# A minibinder against the strands and loops of an Mrr domain

The site considered here mixes strands with loops, and aromatic and aliphatic side chains with charged ones. A binder must cover the nonpolar groups without leaving their polar neighbours stripped of water and short of partners. The target is a restriction endonuclease type IV Mrr domain-containing protein from Nitrososphaerota, possibly just one domain of it, and the binder is a 76-residue minibinder.

Target sequence: MSKGRQDHNSLIKHLIDHFTSLGLEVQYANYDKYQKPFPISRHAPDVIAYDRTKKIGYIGEAKVCTELVEQRTKEQLEDYSKKVMKTGDSETTKMPFFIAIPHDCNLKMTQTLKELHLDTRDNIHVMDF

Starting design: MSAREIVRKLAKKIVRALEEGDEDDAFDILFFILLGAPGEEWASKLTWEEKDEIVREVAKENGITKYSESSLFALQ

Modelled complex:
Amino acid sequence: MSKGRQDHNSLIKHLIDHFTSLGLEVQYANYDKYQKPFPISRHAPDVIAYDRTKKIGYIGEAKVCTELVEQRTKEQLEDYSKKVMKTGDSETTKMPFFIAIPHDCNLKMTQTLKELHLDTRDNIHVMDF
Amino acid sequence: MSAREIVRKLAKKIVRALEEGDEDDAFDILFFILLGAPGEEWASKLTWEEKDEIVREVAKENGITKYSESSLFALQ
Repeated sequence: MSKGRQDHNSLIKHLIDHFTSLGLEVQYANYDKYQKPFPISRHAPDVIAYDRTKKIGYIGEAKVCTELVEQRTKEQLEDYSKKVMKTGDSETTKMPFFIAIPHDCNLKMTQTLKELHLDTRDNIHVMDF
Repeated sequence: MSAREIVRKLAKKIVRALEEGDEDDAFDILFFILLGAPGEEWASKLTWEEKDEIVREVAKENGITKYSESSLFALQ
């Protein structure tokens, strides 16, 4: 049974809570009193967090089910999946990218990633609620 | 040193990296300005828009017109 996670704001909170549980510093978010996120490529994500130990940024994006067909969503999926940061002595690492969706559209999200040829990227993490 | 002066100093390092063709290093410094200094008092005194504007100003001052007219977040 789906958990009934329904609105965008709740999905953002879940992303913040998850990043916090990982020990990350949530620096920007479209939530509460956080500073608004900066754009990464074409669009600003809903959450940007930082792993101070590994020196890598994490990207979080919340999508409700009706948004999955939107061009903006496709652009965000393509742009964020490719973003990298230098994480040490000339090491380059893909920024972990977390997508929070309602459980009801998990299958649609899987299909969308497959259509974009992103279903095998190891930095993309789908969380359903 | 003021927050603006700190960002300008780091922006000059971005410009140097771009002049040497090292876009990865330029992006790393940019992300440090925006992410890697969250506990630094200077980092909290400017919004990311203000930091971006300073970086673009420095790029323009140093003849890097490609980046002076567009946000550096749009870089390849």

Every structure and every verdict on binding here comes from computation, not experiment. Each step tries a variant of the best design so far and is judged against it.

## Helix 2 beside the target's K86, and the binder's tail

Step 1 makes the change D28->S in the binder's helix 2, where the aspartate rests against the target's K86. The variant comes out far ahead in the prediction and is carried forward. Serine hydrogen-bonds to the backbone of K86, while the binder's D24, D25 and F27 gain packing against the target's V84, K86 and M85, respectively. The binder's P38 and W48 give up some contact elsewhere. A small hydroxyl-bearing side chain probably lets the helix settle closer to this strand.

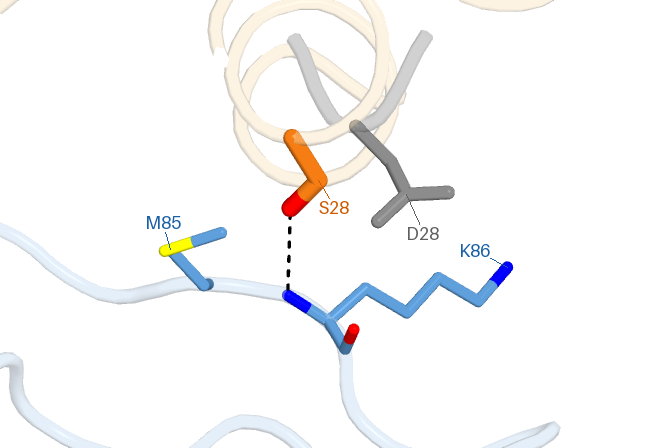
D28->S, with the old side chain in gray, the new one in orange and the target's M85 and K86 in blue. Throughout, dashed lines are the polar contacts of just the one model drawn; some don't hold up in repeat predictions, and the text doesn't count them.

Step 2, S28->V, replaces the serine bonded to the target's K86 backbone. The result is inferior by the score, so serine stays. Valine touches K86, but its side chain cannot hydrogen-bond. The binder's D22 also loses a salt bridge to that lysine, and its D24 and D25 lose their packing. Aspartate and valine both merely lean on K86, which suggests that the hydrogen bond sets serine apart.

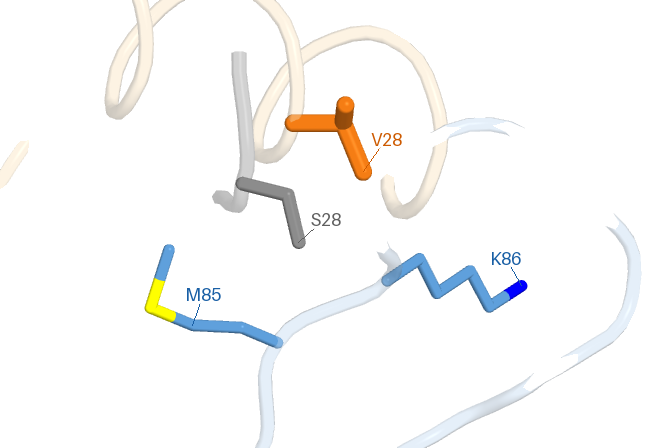
S28->V beside the target's M85 and K86.

In step 3, D25->Q removes the charge from a helix 2 residue lying against the target's K86. The prediction is essentially unchanged, and aspartate is retained. Glutamine makes the same contact, so a negative charge seems unnecessary here.

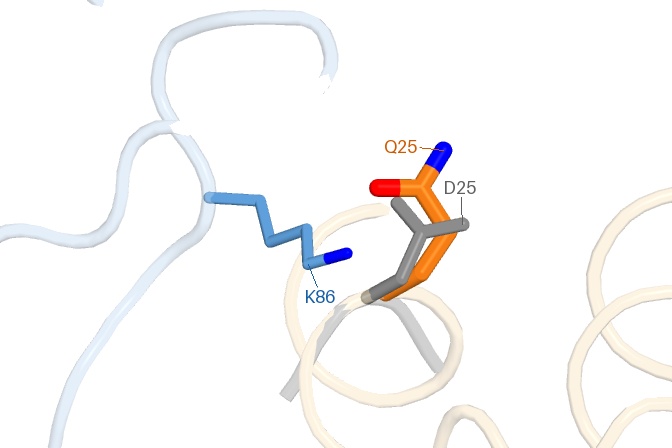
D25->Q next to the target's K86.

Step 4 tries L75->P in the binder's tail, where the leucine's backbone hydrogen-bonds to the target's K83. By the model, this variant is more likely to bind, and it becomes the best design so far. Proline only grazes the target's R42, while the binder's L35 gains a backbone hydrogen bond to the target's Y28. Proline may stiffen the tail, but its own contacts do not explain the gain.

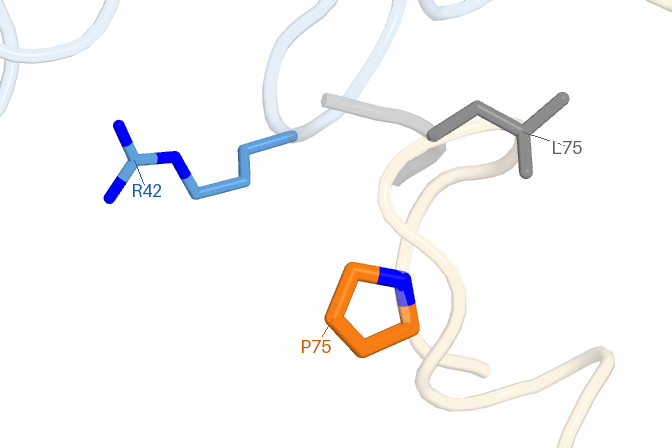
L75->P near the target's R42, with the old binder laid onto the new pose.

Step 5, D25->I, puts a branched hydrocarbon where aspartate meets the target's K86. The two designs score about level, and aspartate stays. Isoleucine touches the target's G88 as well as K86, but the added contact apparently counts for little.

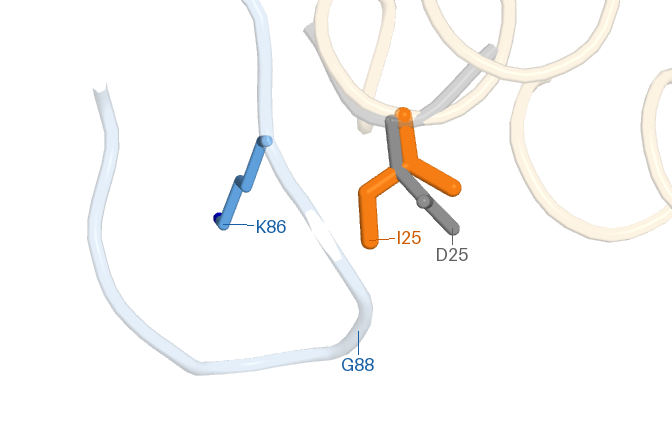
D25->I with the target's K86 and G88.

## Around the target's I40, M85 and M95

Step 6 is F27->R in helix 2, where the phenylalanine lies against the target's I40, K83, M85 and M95. It falls far behind in the prediction and is discarded. Arginine exchanges that packing for a hydrogen bond to the backbone of the target's V84. A charged group is probably a poor cover for isoleucine and methionine, especially beside a lysine.

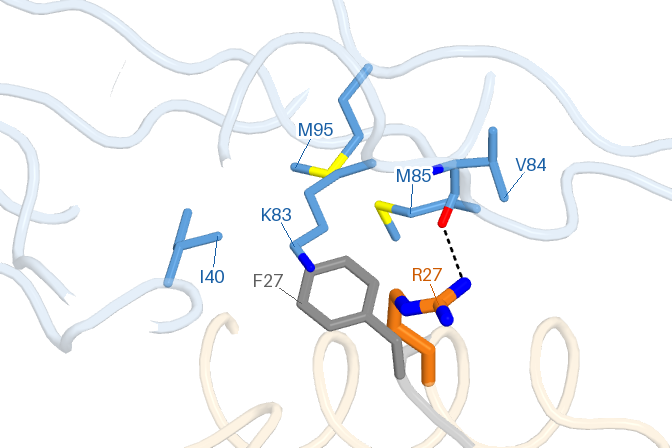
F27->R among the target's I40, K83, V84, M85 and M95.

Step 7, F27->T, replaces the same ring on the same patch with a small polar side chain. The variant is far inferior by the score, and phenylalanine remains. Threonine makes no lasting contact with the target. Since a long and a short polar residue both fare badly, the likely cause is the loss of nonpolar packing.

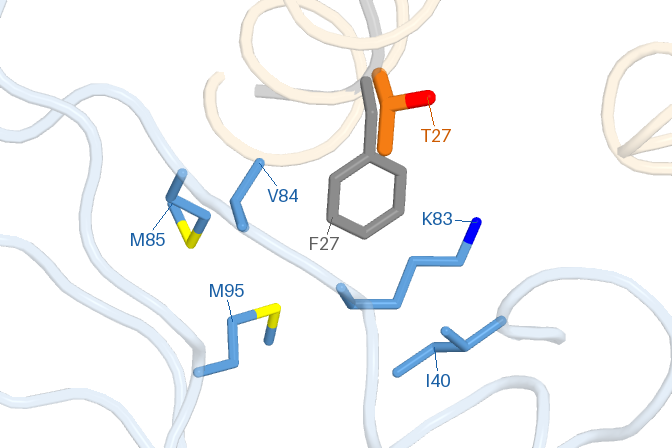
F27->T among the target's I40, K83, V84, M85 and M95.

## Around the target's Y28, F38 and Y50

Step 8 combines P38->K, in the loop after helix 2, with K51->R in helix 4. The proline rests on the target's E25, Q27 and Y50, while the lysine at 51 has no stable partner on the target. The pair comes out ahead in the prediction, and both changes are kept. The binder's K38 hydrogen-bonds through its backbone to the target's R52, and its R51 bonds to the target's Y28. The backbones of the binder's L35 and G36 also gain bonds to the target's Q27. A more flexible loop and arginine's longer reach could each help, but neither change is tested alone.

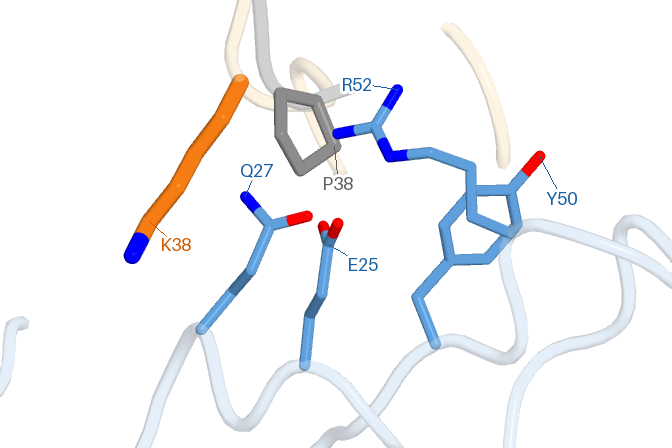
P38->K near the target's E25, Q27, Y50 and R52.

In step 9, A37->V enlarges a binder loop residue that just brushes the target's Q27, Y50 and R52. The model finds it about as likely to bind, so alanine stays. Valine sits more firmly against Y50, but this position seems to contribute little.

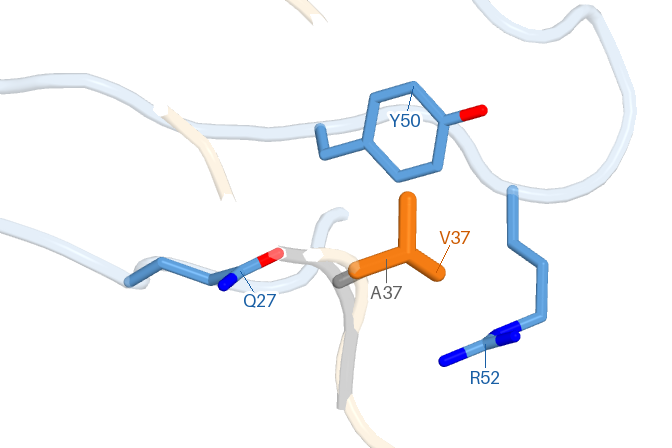
A37->V near the target's Q27, Y50 and R52.

Step 10 makes F31->L in helix 2, where the ring spans the target's F38, I48, G57, M85 and M95. Leucine is inferior by the score and is not adopted. It still reaches F38 and the methionines, but not I48 or G57, and the binder's L35 and R51 lose their hydrogen bonds to the target's Y28. Both side chains are nonpolar, so the ring's size and flat shape probably make the difference.

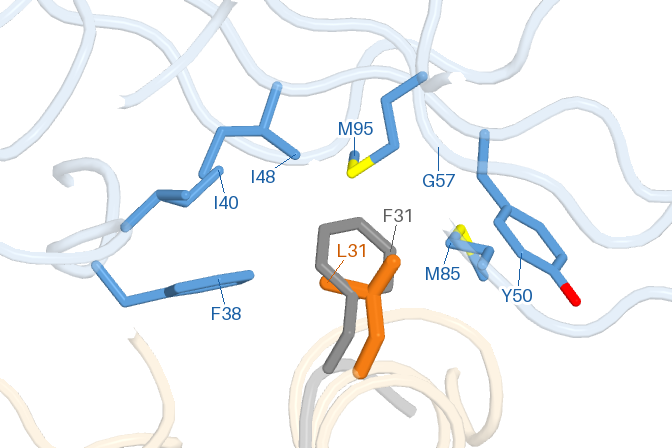
F31->L against target residues including F38, I48, G57, M85 and M95.

Step 11 pairs R51->P with E69->D. The binder's R51 hydrogen-bonds to the target's Y28, whereas its E69, in a loop, has no persistent target contact. By the model, the variant is far less likely to bind, and both changes are dropped. Neither new residue engages the target, and the binder's G36 and K38 lose their backbone bonds to it, although its F32 gains some packing. Proline may distort helix 4 as well as removing the bond, but a contribution from E69->D cannot be excluded.

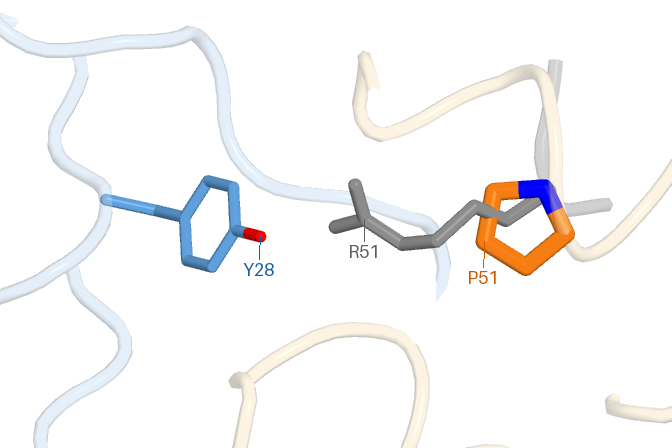
R51->P beside the target's Y28.

Step 12 changes only that arginine, the partner of the target's Y28, with R51->Y. The prediction puts it far behind, so arginine stays. Tyrosine finds no steady hold on the target, and the binder's F27, F31 and L35 lose contacts. Arginine's long, flexible hydrogen-bond donor seems to suit this spot. The missing bond may not explain the whole drop, however, because the earlier lysine lacks it too.

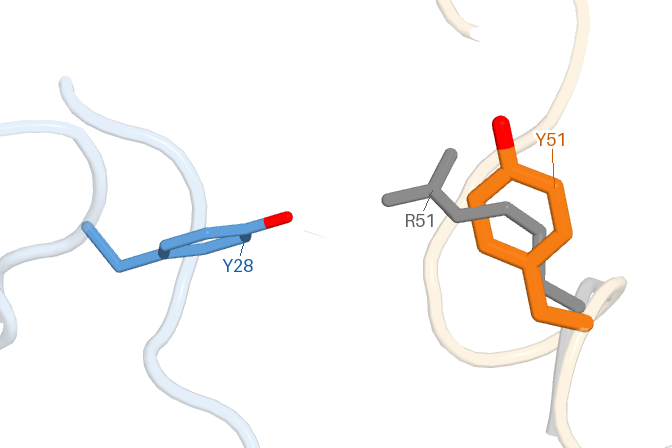
R51->Y beside the target's Y28.

## Along helix 2

Step 13 combines L34->D with S70->G. The leucine lies against the target's F38 and bonds through its backbone to the target's Y28, while the loop serine makes no regular target contact. This variant is far inferior by the score, and neither change is kept. Aspartate touches and hydrogen-bonds to Y28 but leaves F38, and the binder's L35, G36 and K38 lose backbone bonds. Placing a charge by an aromatic surface is the likelier culprit, though the glycine's effect is not separated out.

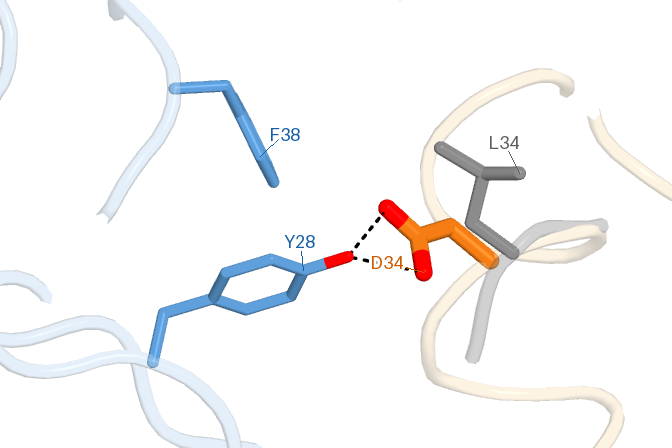
L34->D with the target's Y28 and F38, the old binder laid onto the new pose.

Step 14 tries L34->F alone, at the same leucine beside the target's Y28 and F38. It comes out far behind in the prediction, and leucine remains. Phenylalanine preserves the leucine's contacts, so these do not explain the result, but the same neighbouring backbone bonds disappear as in step 13. The larger ring may nudge the end of the helix and its loop out of position.

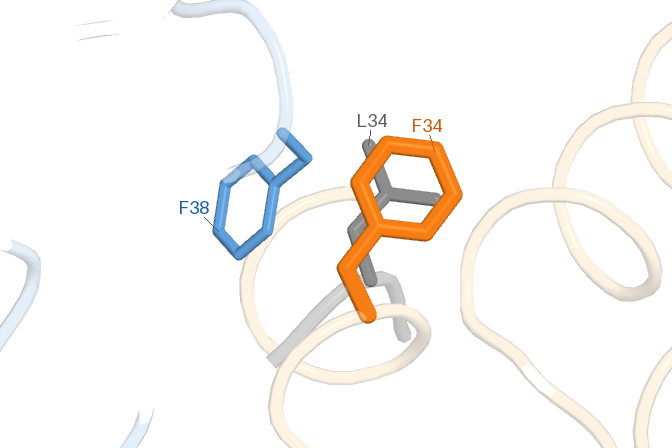
L34->F against the target's F38.

Step 15, L35->V, shortens a residue that nestles among the target's Q27, Y28, F38 and Y50 and makes backbone bonds to Q27 and Y28. The model rates the variant less likely to bind, and it is set aside. Valine keeps the bond to Q27 and touches F38 and Y50, but gives up the rest. The binder's G36 and R51 also lose their bonds to the target's Q27 and Y28. Leucine's extra length probably helps seat this whole region.

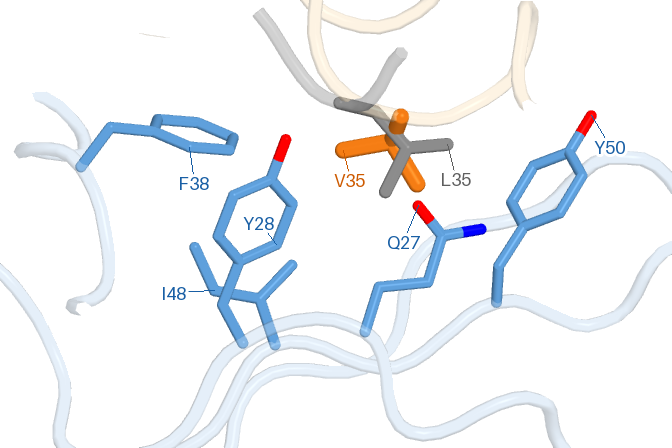
L35->V among the target's Q27, Y28, F38, I48 and Y50.

In step 16, F27->W enlarges the ring that covers the target's I40, K83, M85 and M95. The prediction is roughly a tie, and phenylalanine is retained. Tryptophan keeps I40, K83 and M95, though not M85. Set beside arginine and threonine, this suggests that the patch calls for a large nonpolar surface but tolerates some variety in its shape.

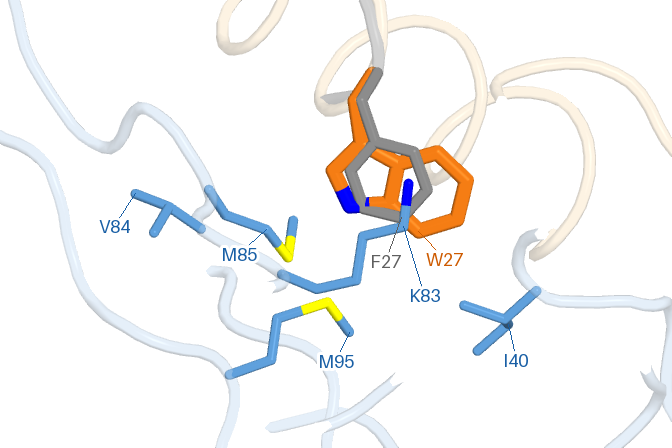
F27->W among the target's I40, K83, V84, M85 and M95.

Step 17, D25->W, puts a bulky ring where aspartate leans on the target's K86. The score hardly moves, and aspartate stays. Tryptophan rests on K86, as the binder's D24 now does too. Acidic, amide, aliphatic and aromatic side chains all fare alike at position 25, probably because it lies at the rim of the interface.

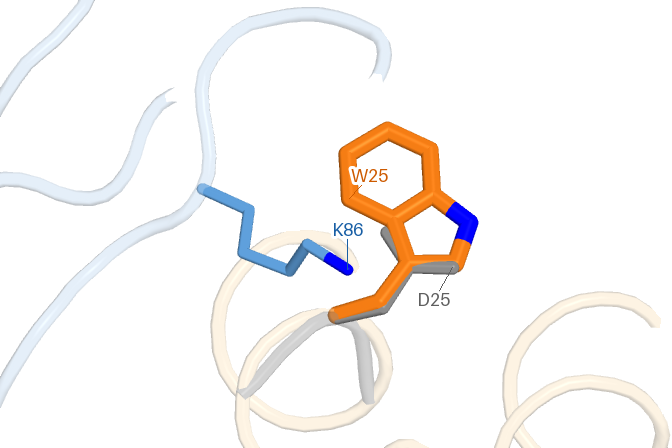
D25->W next to the target's K86.

## The whole interface

The best design overall is the one from step 8, which carries D28->S, P38->K, K51->R and L75->P. It comes out far ahead of the start in the prediction, and its interface is modelled with confidence.

Final design: MSAREIVRKLAKKIVRALEEGDEDDAFSILFFILLGAKGEEWASKLTWEERDEIVREVAKENGITKYSESSLFAPQ

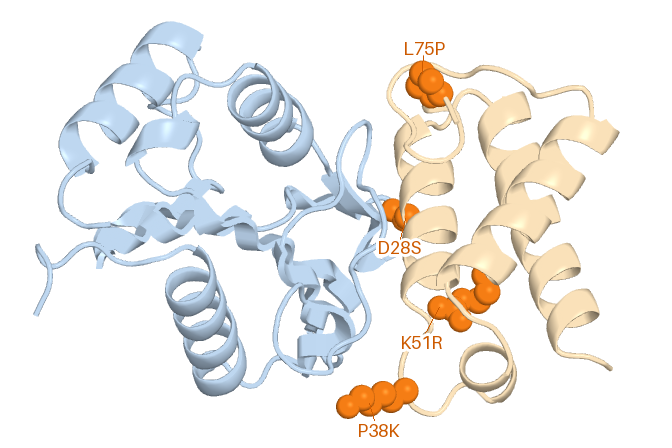
The whole final complex, with the target in pale blue, the binder in pale orange and the side chains that differ from the start as orange spheres.

The predictions favor a binder with a closely fitted nonpolar face on helix 2. That means an aromatic ring at 27, phenylalanine or tryptophan, over the target's I40, K83 and M95, and phenylalanine at 31 across the target's F38, I48, M85 and M95. Leucine is preferred at 34 and 35, beside the target's Y28 and F38. The binder's W48 also covers the target's Y28, P37, F38 and P39, though no step varies it.

Around this core, the predictions favor well-placed hydrogen bonds: serine at binder position 28 for the target's K86 backbone, arginine at 51 for the target's Y28, and a backbone from 34 to 38 that can meet the target's Q27, Y28 and R52. Proline at 75 is favored for unclear reasons, and lysine at 38 is supported only together with arginine at 51. Binder positions 25 and 37 accept the changes tried without benefit. The choices to avoid, by the model, are polar residues at 27, aspartate or valine at 28, smaller side chains at 31 or 35, extra bulk and probably charge at 34, and tyrosine and probably proline at 51.